# Mutating an antibody Fv against a bacterial Hpt protein

The antibody covers a mostly helical surface of a bacterial Hpt protein, taking in a short loop, a hydrophobic patch and several charged side chains. All structures and binding outcomes here are computed, not measured.

Target: MMKLPLIDWEKCVELVSGNKDLAKNLLDLFFHHLPLSHNDITSAYDKKDFKRLSDQLHKLYGACCYCAVPTLTQAINQLSEAIKTKQDMMLEKLFQNLNQEIEAVKREYGKWSEEVL

Starting Fv: VH: EVKLVESGGGLVKPGGSLKLSCAASGFDIEYSIMSWVRQTPEKRLEWVATIFVLYDIVYSLDSVKGRFTFFRDNARNTLYLQMSSLRSEDTAMYFCSRRDGISGFEYWGQGTLVTVSS VL: DVLMTQTPLSLPVGLGDQASISCRSSQSLQHSENKYFLEWYLQKPGQSPKLLIYKASKRESGVPDRFSGSGSGTDFTLKISRVEAEDLGVYYCFQGSGTPSTFGGGTKLEIK

In silico complex, binder last:
């Protein structure tokens, strides 16, 4: 089974009809905002504020619609669904998986953005 | 069901202003790529702007920069186009569209007519 | 700016005829090997434009297989293998790879 990429550059470009400069700008914006989004999600989770957590996950999912980060998108959807359907026993595992995917995609962005130079 | 409805067109003199609305249902415009496309009386289609709504990023024709501004009301799920310093060449039917970046302008409203005439 | 030039401006056809519409861009629309970001739209009388073809050759859902798109680089063609009355209207090509995004000038498909 083929493994999903952390950042799917070809899909990022397809989302903007082949405009590579725009695709890069959107990807750069995503990673510029990601640490703040991560902090907001972590704060909501730590405080057990599931309304705010759900709102912050929805916001991050919306940002993923402007670029292609498929494994992070999957992690967001899984945690969001568990909150919606009150699968309380899964939340810690899914939250830790989300944290792992955020860190993984940030490392990947750092690597290939320097290579593009 | 995805639906887009434009409104706010009308007759205005050169130098005047109009505010167009694009009311959306069936999806959240906040996370969308939205565009304005206009059709001249000669039936030419002209892309006017694309808005990445989440970030308030706007790409537009140079000829409308400084005259057209774009904003949204998430509570009403509505995108607005504020036009000012209107010129006769801005006369057109104005459509809003949701852009699916992979496949294009999939959803269009019916359009709203803007006429700029002395 | 990317100039999109369509020919012909008007295309009279008989029902059942093949129709061919050309779109030429002033710059390459190639994204990667065999991927070209060009779209075709049809506007029927009294209606909003409707997506037919994306990525130069892929049919949008619900578009009959008598429509086909082809081409590469700067030269693109839309073909209709057997024109039906419902195909009448104005056809536009479109590119969004450059800023500003641009449409072709349109080709009116009409009955002889």
């Amino acid at each position: 089974m083929m493994k999903l990429p952390l950042i799917d550059w070809e899909k990022c470009v397809e989302l903007v009809s082949g405009n590579k400069d725009l695709a890069k700008n959107l990807l750069d914006l995503f990673f510029h905002h990601l640490p703040l989004s991560h902090n907001d999600i972590t704060s909501a989770y730590d405080k057990k504020d599931f309304k705010r957590l759900s709102d912050q996950l929805h916001k991050l999912y919306g940002a993923c619609c402007y670029c292609a980060v498929p494994t992070l998108t999957q992690a967001i959807n899984q945690l969001s669904e568990a909150i919606k359907t009150k699968q309380d026993m899964m939340l810690e595992k899914l939250f830790q998986n989300l944290n792992q995917e955020i860190e993984a995609v940030k490392r990947e962005y750092g690597k290939w953005s320097e290579e593009v130079l | 069901e995805v639906k887009l409805v434009e409104s706010g067109g009308g007759l205005v003199k050169p130098g005047g202003s109009l505010k167009l609305s694009c009311a959306a249902s069936g999806f959240d415009i906040e996370y969308s790529i939205m565009s304005w496309v206009r059709q001249t009386p000669e039936k030419r289609l002209e892309w006017v702007a694309t808005i990445f709504v989440l970030y308030d990023i706007v790409y537009s024709l140079d000829s409308v920069k400084g005259r057209f501004t774009f904003f949204r009301d998430n509570a009403r799920n509505t995108l607005y186009l504020q036009m000012s310093s209107l010129r006769s060449e801005d006369t057109a039917m104005y459509f809003c569209s949701r852009r699916d970046g992979i496949s294009g302008f999939e959803y269009w409203g019916q359009g709203t007519l803007v006429t700029v005439s002395s | 700016d990317v100039l999109m030039t369509q020919t012909p401006l008007s295309l009279p056809v008989g029902l059942g005829d093949q129709a061919s519409i050309s779109c030429r861009s002033s710059q390459s629309l190639q994204h990667s090997e065999n991927k070209y970001f060009l779209e075709w739209y049809l506007q029927k009388p009294g209606q909003s434009p409707k997506l037919l073809i994306y990525k130069a050759s892929k049919r949008e859902s619900g578009v009959p297989d008598r429509f086909s798109g082809s081409g590469s680089g700067t030269d693109f063609t839309l073909k209709i293998s057997r024109v039906e009355a419902e195909d009448l209207g104005v056809y536009y090509c479109f590119q969004g790879s450059g800023t500003p995004s641009t449409f072709g000038g349109g080709t009116k498909l009409e009955i002889k």

Binder residues carry HC (heavy chain) or LC (light chain), and unlabelled residues are the target's. Numbering is sequential along each chain. Each step mutates the parent, the best design so far.

## Step 1: HC 102 and LC 37

With HC isoleucine 102 to leucine and LC phenylalanine 37 to tyrosine in place, the binder roughly matches the parent in predicted affinity. HC Leu102 keeps Leu15 and also reaches Lys11 and Glu14, while the LC 37 ring still lies against Glu14, Ser17 and Gly18. Both mutations are conservative, and neither is kept.

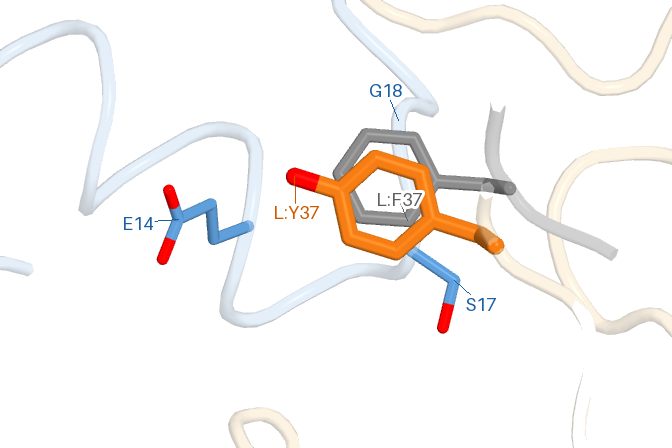
LC phenylalanine 37 (gray) to tyrosine (orange), with the target's Glu14, Ser17 and Gly18 in blue. The close-ups each come from a single predicted structure, whose polar contacts are dashed; a bond that most other predictions lack is treated as absent in the text.

## Step 2: HC 31 and 101

The predicted affinity of the variant with HC tyrosine 31 to serine and HC glycine 101 to isoleucine comes out far behind the parent's. Serine gives up the ring's packing on His58, Lys59 and Gly62, probably being too short. HC Ile101 meets Leu15, but HC Ile102 loses that contact and HC Tyr55 leaves His33. The parent stays.

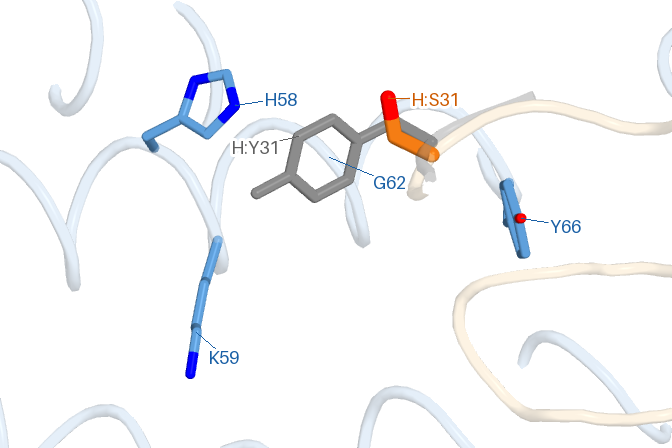
HC tyrosine 31 to serine, with His58, Lys59, Gly62 and Tyr66.

## Step 3: HC 31 and LC 31

The modelled effect of HC tyrosine 31 to phenylalanine and LC histidine 31 to valine on binding is positive. HC Phe31 still covers His58 and Gly62, suggesting that the hydroxyl is dispensable. LC 31 trades Val13 for Gly18 and a backbone hydrogen bond to Lys20, while HC Ile102 slips off Leu15. Either mutation may be responsible, and both enter the new parent.

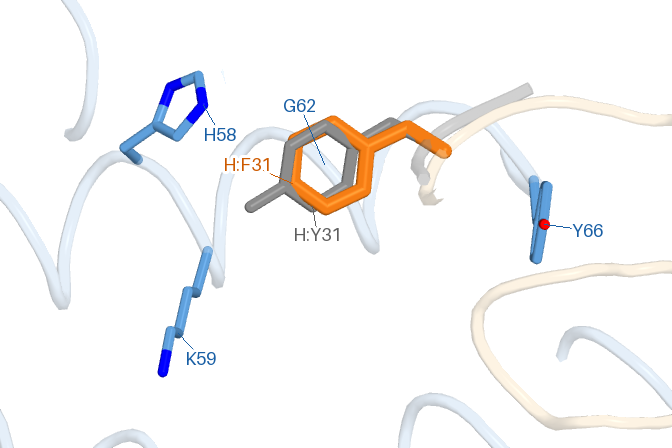
HC tyrosine 31 to phenylalanine, with His58, Lys59, Gly62 and Tyr66.

## Step 4: LC 32, 37 and 97

With LC serine 32 to valine, phenylalanine 37 to isoleucine and serine 97 to valine, the binder is predicted to underperform the parent. LC Val32 gains packing on Glu10, but LC Ile37 retains only Ser17, and LC Val97 loses hydrogen bonds to Ser17 and Asn19. Losing a ring and a hydroxyl at this loop may outweigh the gain. All are dropped.

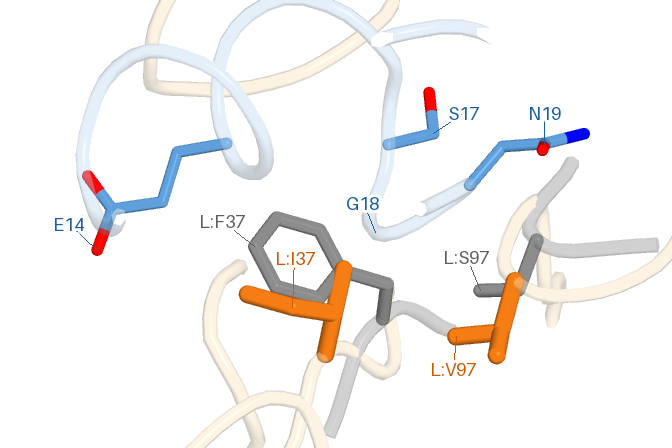
LC phenylalanine 37 to isoleucine and serine 97 to valine, with Glu14, Ser17, Gly18 and Asn19.

## Step 5: HC 57 and LC 37

The computed affinity of the variant with HC isoleucine 57 to valine and LC phenylalanine 37 to tyrosine comes out ahead. The shorter HC Val57 now only grazes Leu29, and LC Tyr37 keeps the same neighbours as phenylalanine. These contacts do not explain the gain. Both mutations carry forward.

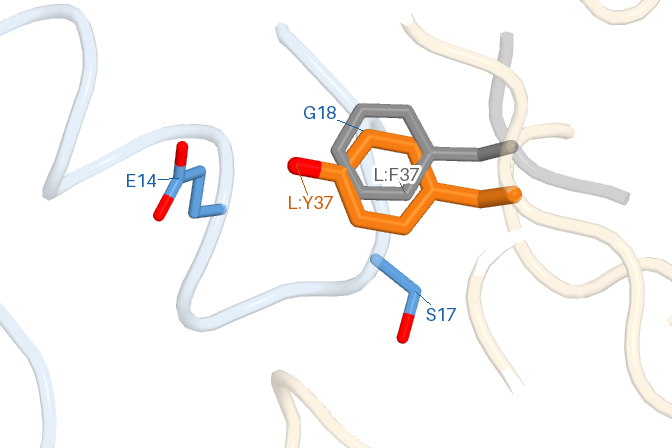
LC phenylalanine 37 to tyrosine, with Glu14, Ser17 and Gly18.

## Step 6: HC 101 and LC 96

The predicted effect of HC glycine 101 to leucine and LC glycine 96 to alanine is negative. In this parent, the HC Gly101 backbone hydrogen-bonds to Ser17. Leucine swaps that bonding for packing on Leu15, perhaps because a side chain prevents the close approach. LC 96 stays marginal, and LC Lys35 loses its salt bridge to Glu14. Both glycines remain.

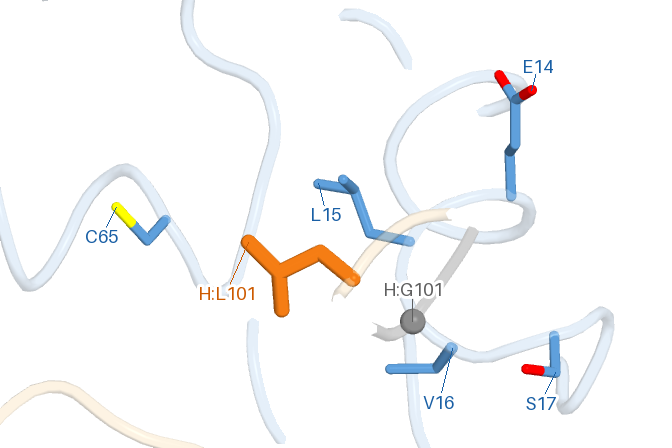
HC glycine 101 to leucine, with Glu14, Leu15, Val16, Ser17 and Cys65.

## Step 7: HC 102 and LC 97

With HC isoleucine 102 to proline and LC serine 97 to threonine, the binder about matches the parent in modelled affinity. Proline turns a glancing contact with Glu14 into packing. Threonine, which keeps a hydroxyl, preserves the bonds to Ser17 and Asn19 and adds contact with Gly18. The parent is unchanged.

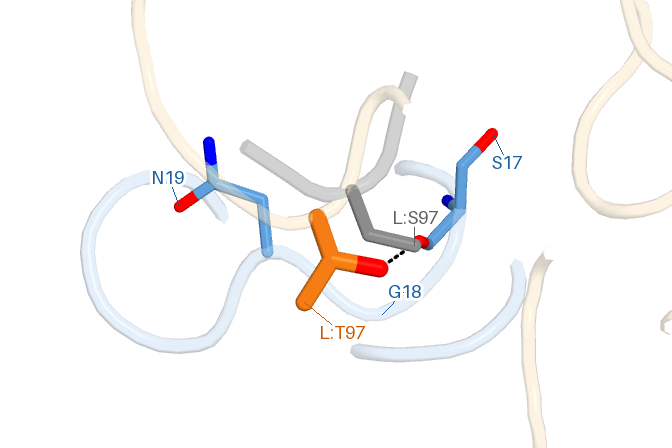
LC serine 97 to threonine, with Ser17, Gly18 and Asn19.

## Step 8: HC 55 and LC 96

For HC tyrosine 55 to glutamine with LC glycine 96 to serine, predicted affinity falls behind the parent's. Glutamine fails to replace the ring's packing on Leu29, His33 and Tyr66, and neighbouring HC Val53 and HC Leu54 lose their backbone bonds to Tyr66. New bonds from LC Ser96 to Ser17 and HC Phe31 to Tyr66 apparently do not compensate. Neither mutation is kept.

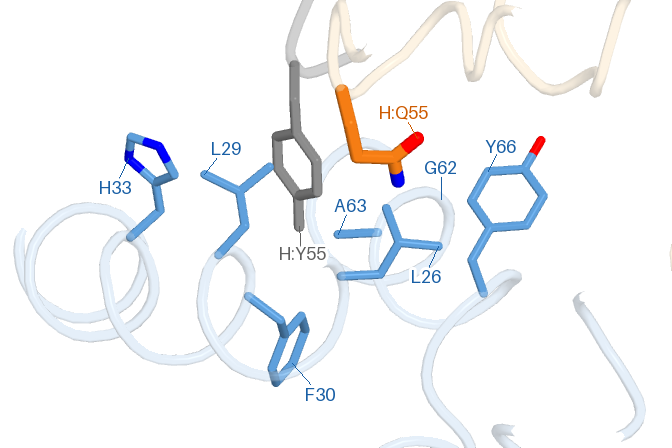
HC tyrosine 55 to glutamine, with Leu26, Leu29, Phe30, His33, Ala63 and Tyr66.

## Step 9: LC 35 and 97

The computed effect of LC lysine 35 to tyrosine and serine 97 to glutamine is negative. Uncharged tyrosine cannot form the salt bridge with Glu14. Glutamine touches Gly18 and keeps the backbone bond to Asn19, but loses the bond to Ser17. Either polar loss could matter, and the parent stands.

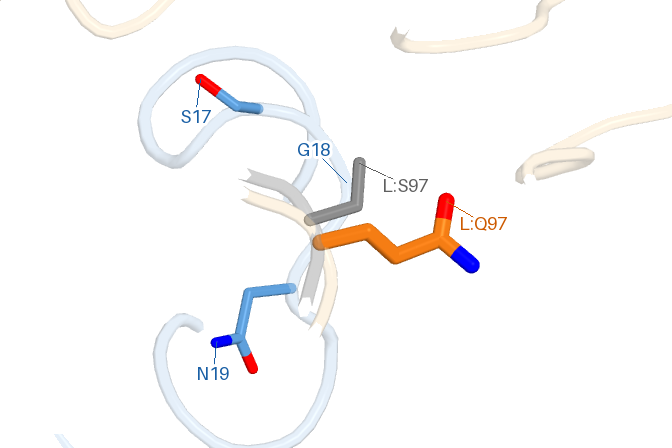
LC serine 97 to glutamine, with Ser17, Gly18 and Asn19.

## Step 10: HC 31, HC 33 and LC 99

With HC phenylalanine 31 to isoleucine, HC isoleucine 33 to valine and LC threonine 99 to isoleucine, the binder is predicted to outperform the parent. HC Ile31 holds His58 and Gly62, though not Lys59, so nonpolar bulk seems sufficient there. HC Val33 stays on Tyr66. Hydrogen bonds from LC 99 to Asn19 and LC Val31 to Lys20 disappear, leaving the gain unexplained by contacts. All three mutations join the parent.

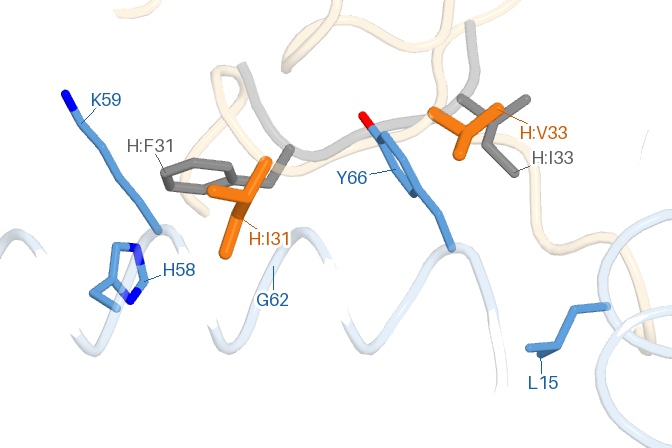
HC phenylalanine 31 to isoleucine and isoleucine 33 to valine, with Leu15, His58, Lys59, Gly62 and Tyr66.

## Step 11: LC 37 and 97

The modelled affinity of the variant with LC tyrosine 37 to phenylalanine and serine 97 to asparagine comes out behind. Asparagine preserves the bonds to Ser17 and Asn19, while phenylalanine loses Gly18. That small change explains little, as phenylalanine reaches Gly18 in earlier designs. Both mutations are set aside.

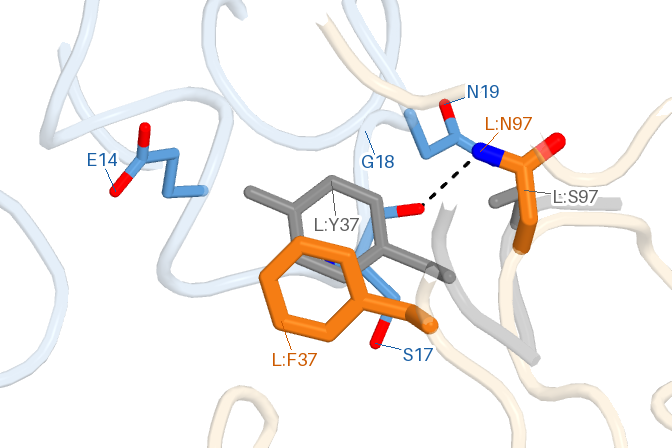
LC tyrosine 37 to phenylalanine and serine 97 to asparagine, with Glu14, Ser17, Gly18 and Asn19.

## Step 12: HC 52, HC 102 and LC 97

The predicted effect of HC phenylalanine 52 to isoleucine, HC isoleucine 102 to leucine and LC serine 97 to leucine is strongly negative. The complex cannot be modelled reliably, so new contacts are unknown. The parent's HC Phe52 spans Val16, Leu22, Leu26 and Tyr66. Removing that ring and the LC 97 hydroxyl are likelier causes than HC Leu102, which is tolerated in step 1. None is kept.

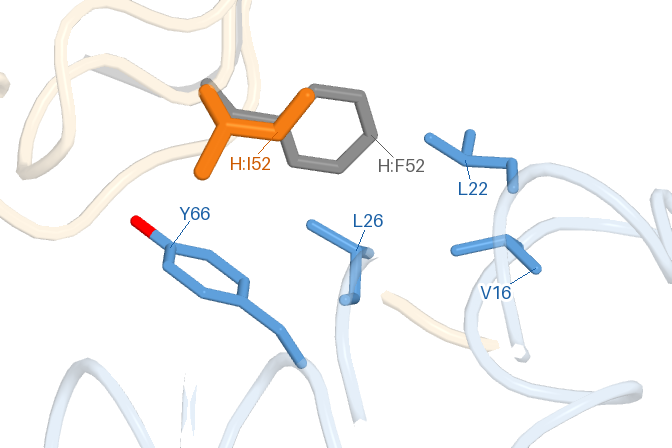
HC phenylalanine 52 to isoleucine, with Val16, Leu22, Leu26 and Tyr66.

## Step 13: HC 52 and 59

With HC phenylalanine 52 to leucine and tyrosine 59 to serine, the binder is predicted to underperform the parent by a wide margin. Leucine reaches only Leu26, and serine loses the tyrosine's hold on Leu22. The smaller side chains probably leave this hydrophobic patch poorly covered. Both rings stay.

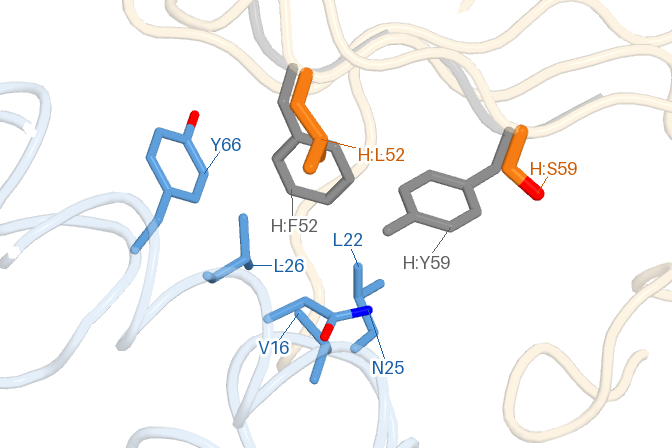
HC phenylalanine 52 to leucine and tyrosine 59 to serine, with Val16, Leu22, Asn25, Leu26 and Tyr66.

## Step 14: HC 54, 57 and 99

For HC leucine 54 to phenylalanine, valine 57 to phenylalanine and arginine 99 to glycine, computed affinity comes out far behind. HC Phe54 adds Lys59 to its contacts, and HC Phe57 only brushes Leu22. Glycine removes the arginine's hydrogen bond to Ser17, and HC Gly101 loses its own, although HC Ser103 gains one. This rearrangement around Ser17 is a plausible cause. The parent is retained.

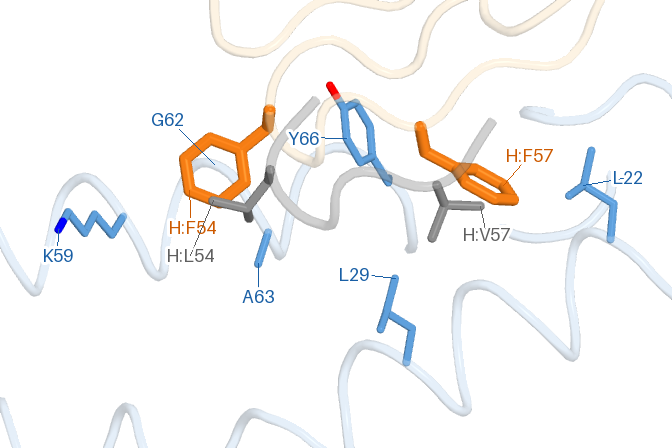
HC leucine 54 and valine 57, each to phenylalanine, with Leu22, Leu29, Lys59, Gly62, Ala63 and Tyr66.

## Step 15: HC 55 and 101

The modelled effect of HC tyrosine 55 to tryptophan and glycine 101 to threonine is strongly negative. Tryptophan extends its packing to Leu26, Phe30 and Ala63. Threonine, however, trades the Ser17 bonds for Leu15, and the LC Lys35 salt bridge to Glu14 breaks, as in step 6. That repetition points to HC 101, without clearing the tryptophan. Neither is kept.

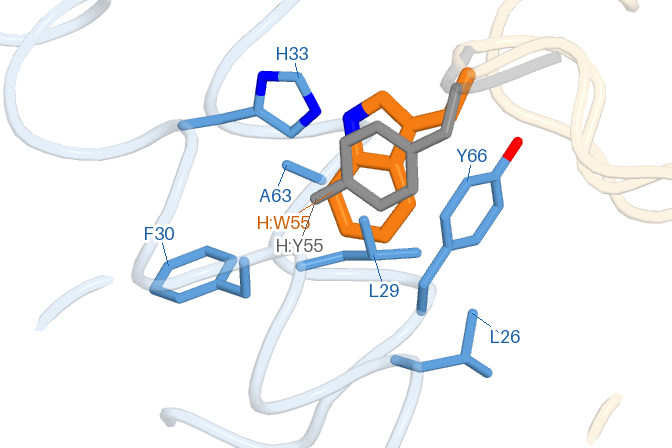
HC tyrosine 55 to tryptophan, with Leu26, Leu29, Phe30, His33, Ala63 and Tyr66.

## The final design

The best design comes from step 10, with a confidently modelled interface and predicted binding far better than at the start. It carries HC Ile31, Val33 and Val57, and LC Val31, Tyr37 and Ile99.

Final Fv: VH: EVKLVESGGGLVKPGGSLKLSCAASGFDIEISVMSWVRQTPEKRLEWVATIFVLYDVVYSLDSVKGRFTFFRDNARNTLYLQMSSLRSEDTAMYFCSRRDGISGFEYWGQGTLVTVSS VL: DVLMTQTPLSLPVGLGDQASISCRSSQSLQVSENKYYLEWYLQKPGQSPKLLIYKASKRESGVPDRFSGSGSGTDFTLKISRVEAEDLGVYYCFQGSGIPSTFGGGTKLEIK

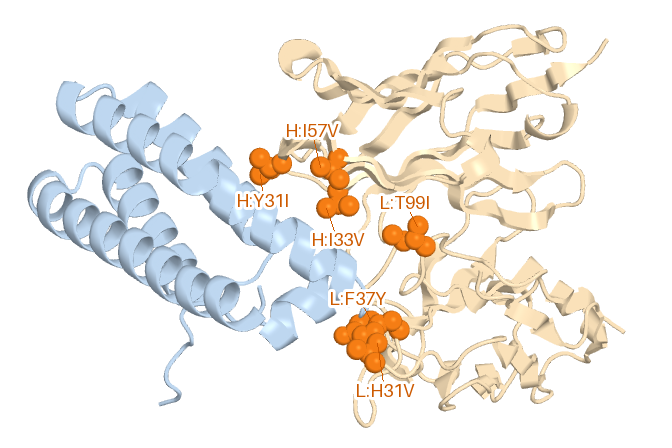
The final complex, with the target pale blue, the binder pale orange and side chains that differ from the start as orange spheres.

## What the predictions favor

Because mutations come in groups, single-position preferences are inferences. On the patch formed by Val16, Leu22, Leu26, Leu29 and Tyr66, the predictions favor aromatic HC Phe52, Tyr55 and Tyr59, with the HC 32, 53 and 54 backbones bonding to Tyr66. His58 and Gly62 suit a sizeable nonpolar residue at HC 31.

Around Ser17, they favor HC Arg99, glycine at HC 101, a small hydroxyl side chain at LC 97 and a ring at LC 37. LC Lys35 supplies the positive charge opposite Glu10 and Glu14, while HC 102 tolerates some variation.

Avoid adding a side chain at HC 101, shrinking the central rings, or trading the polar contacts at Ser17 and Glu14 for bulk. Extra packing alone does not reliably improve predicted binding.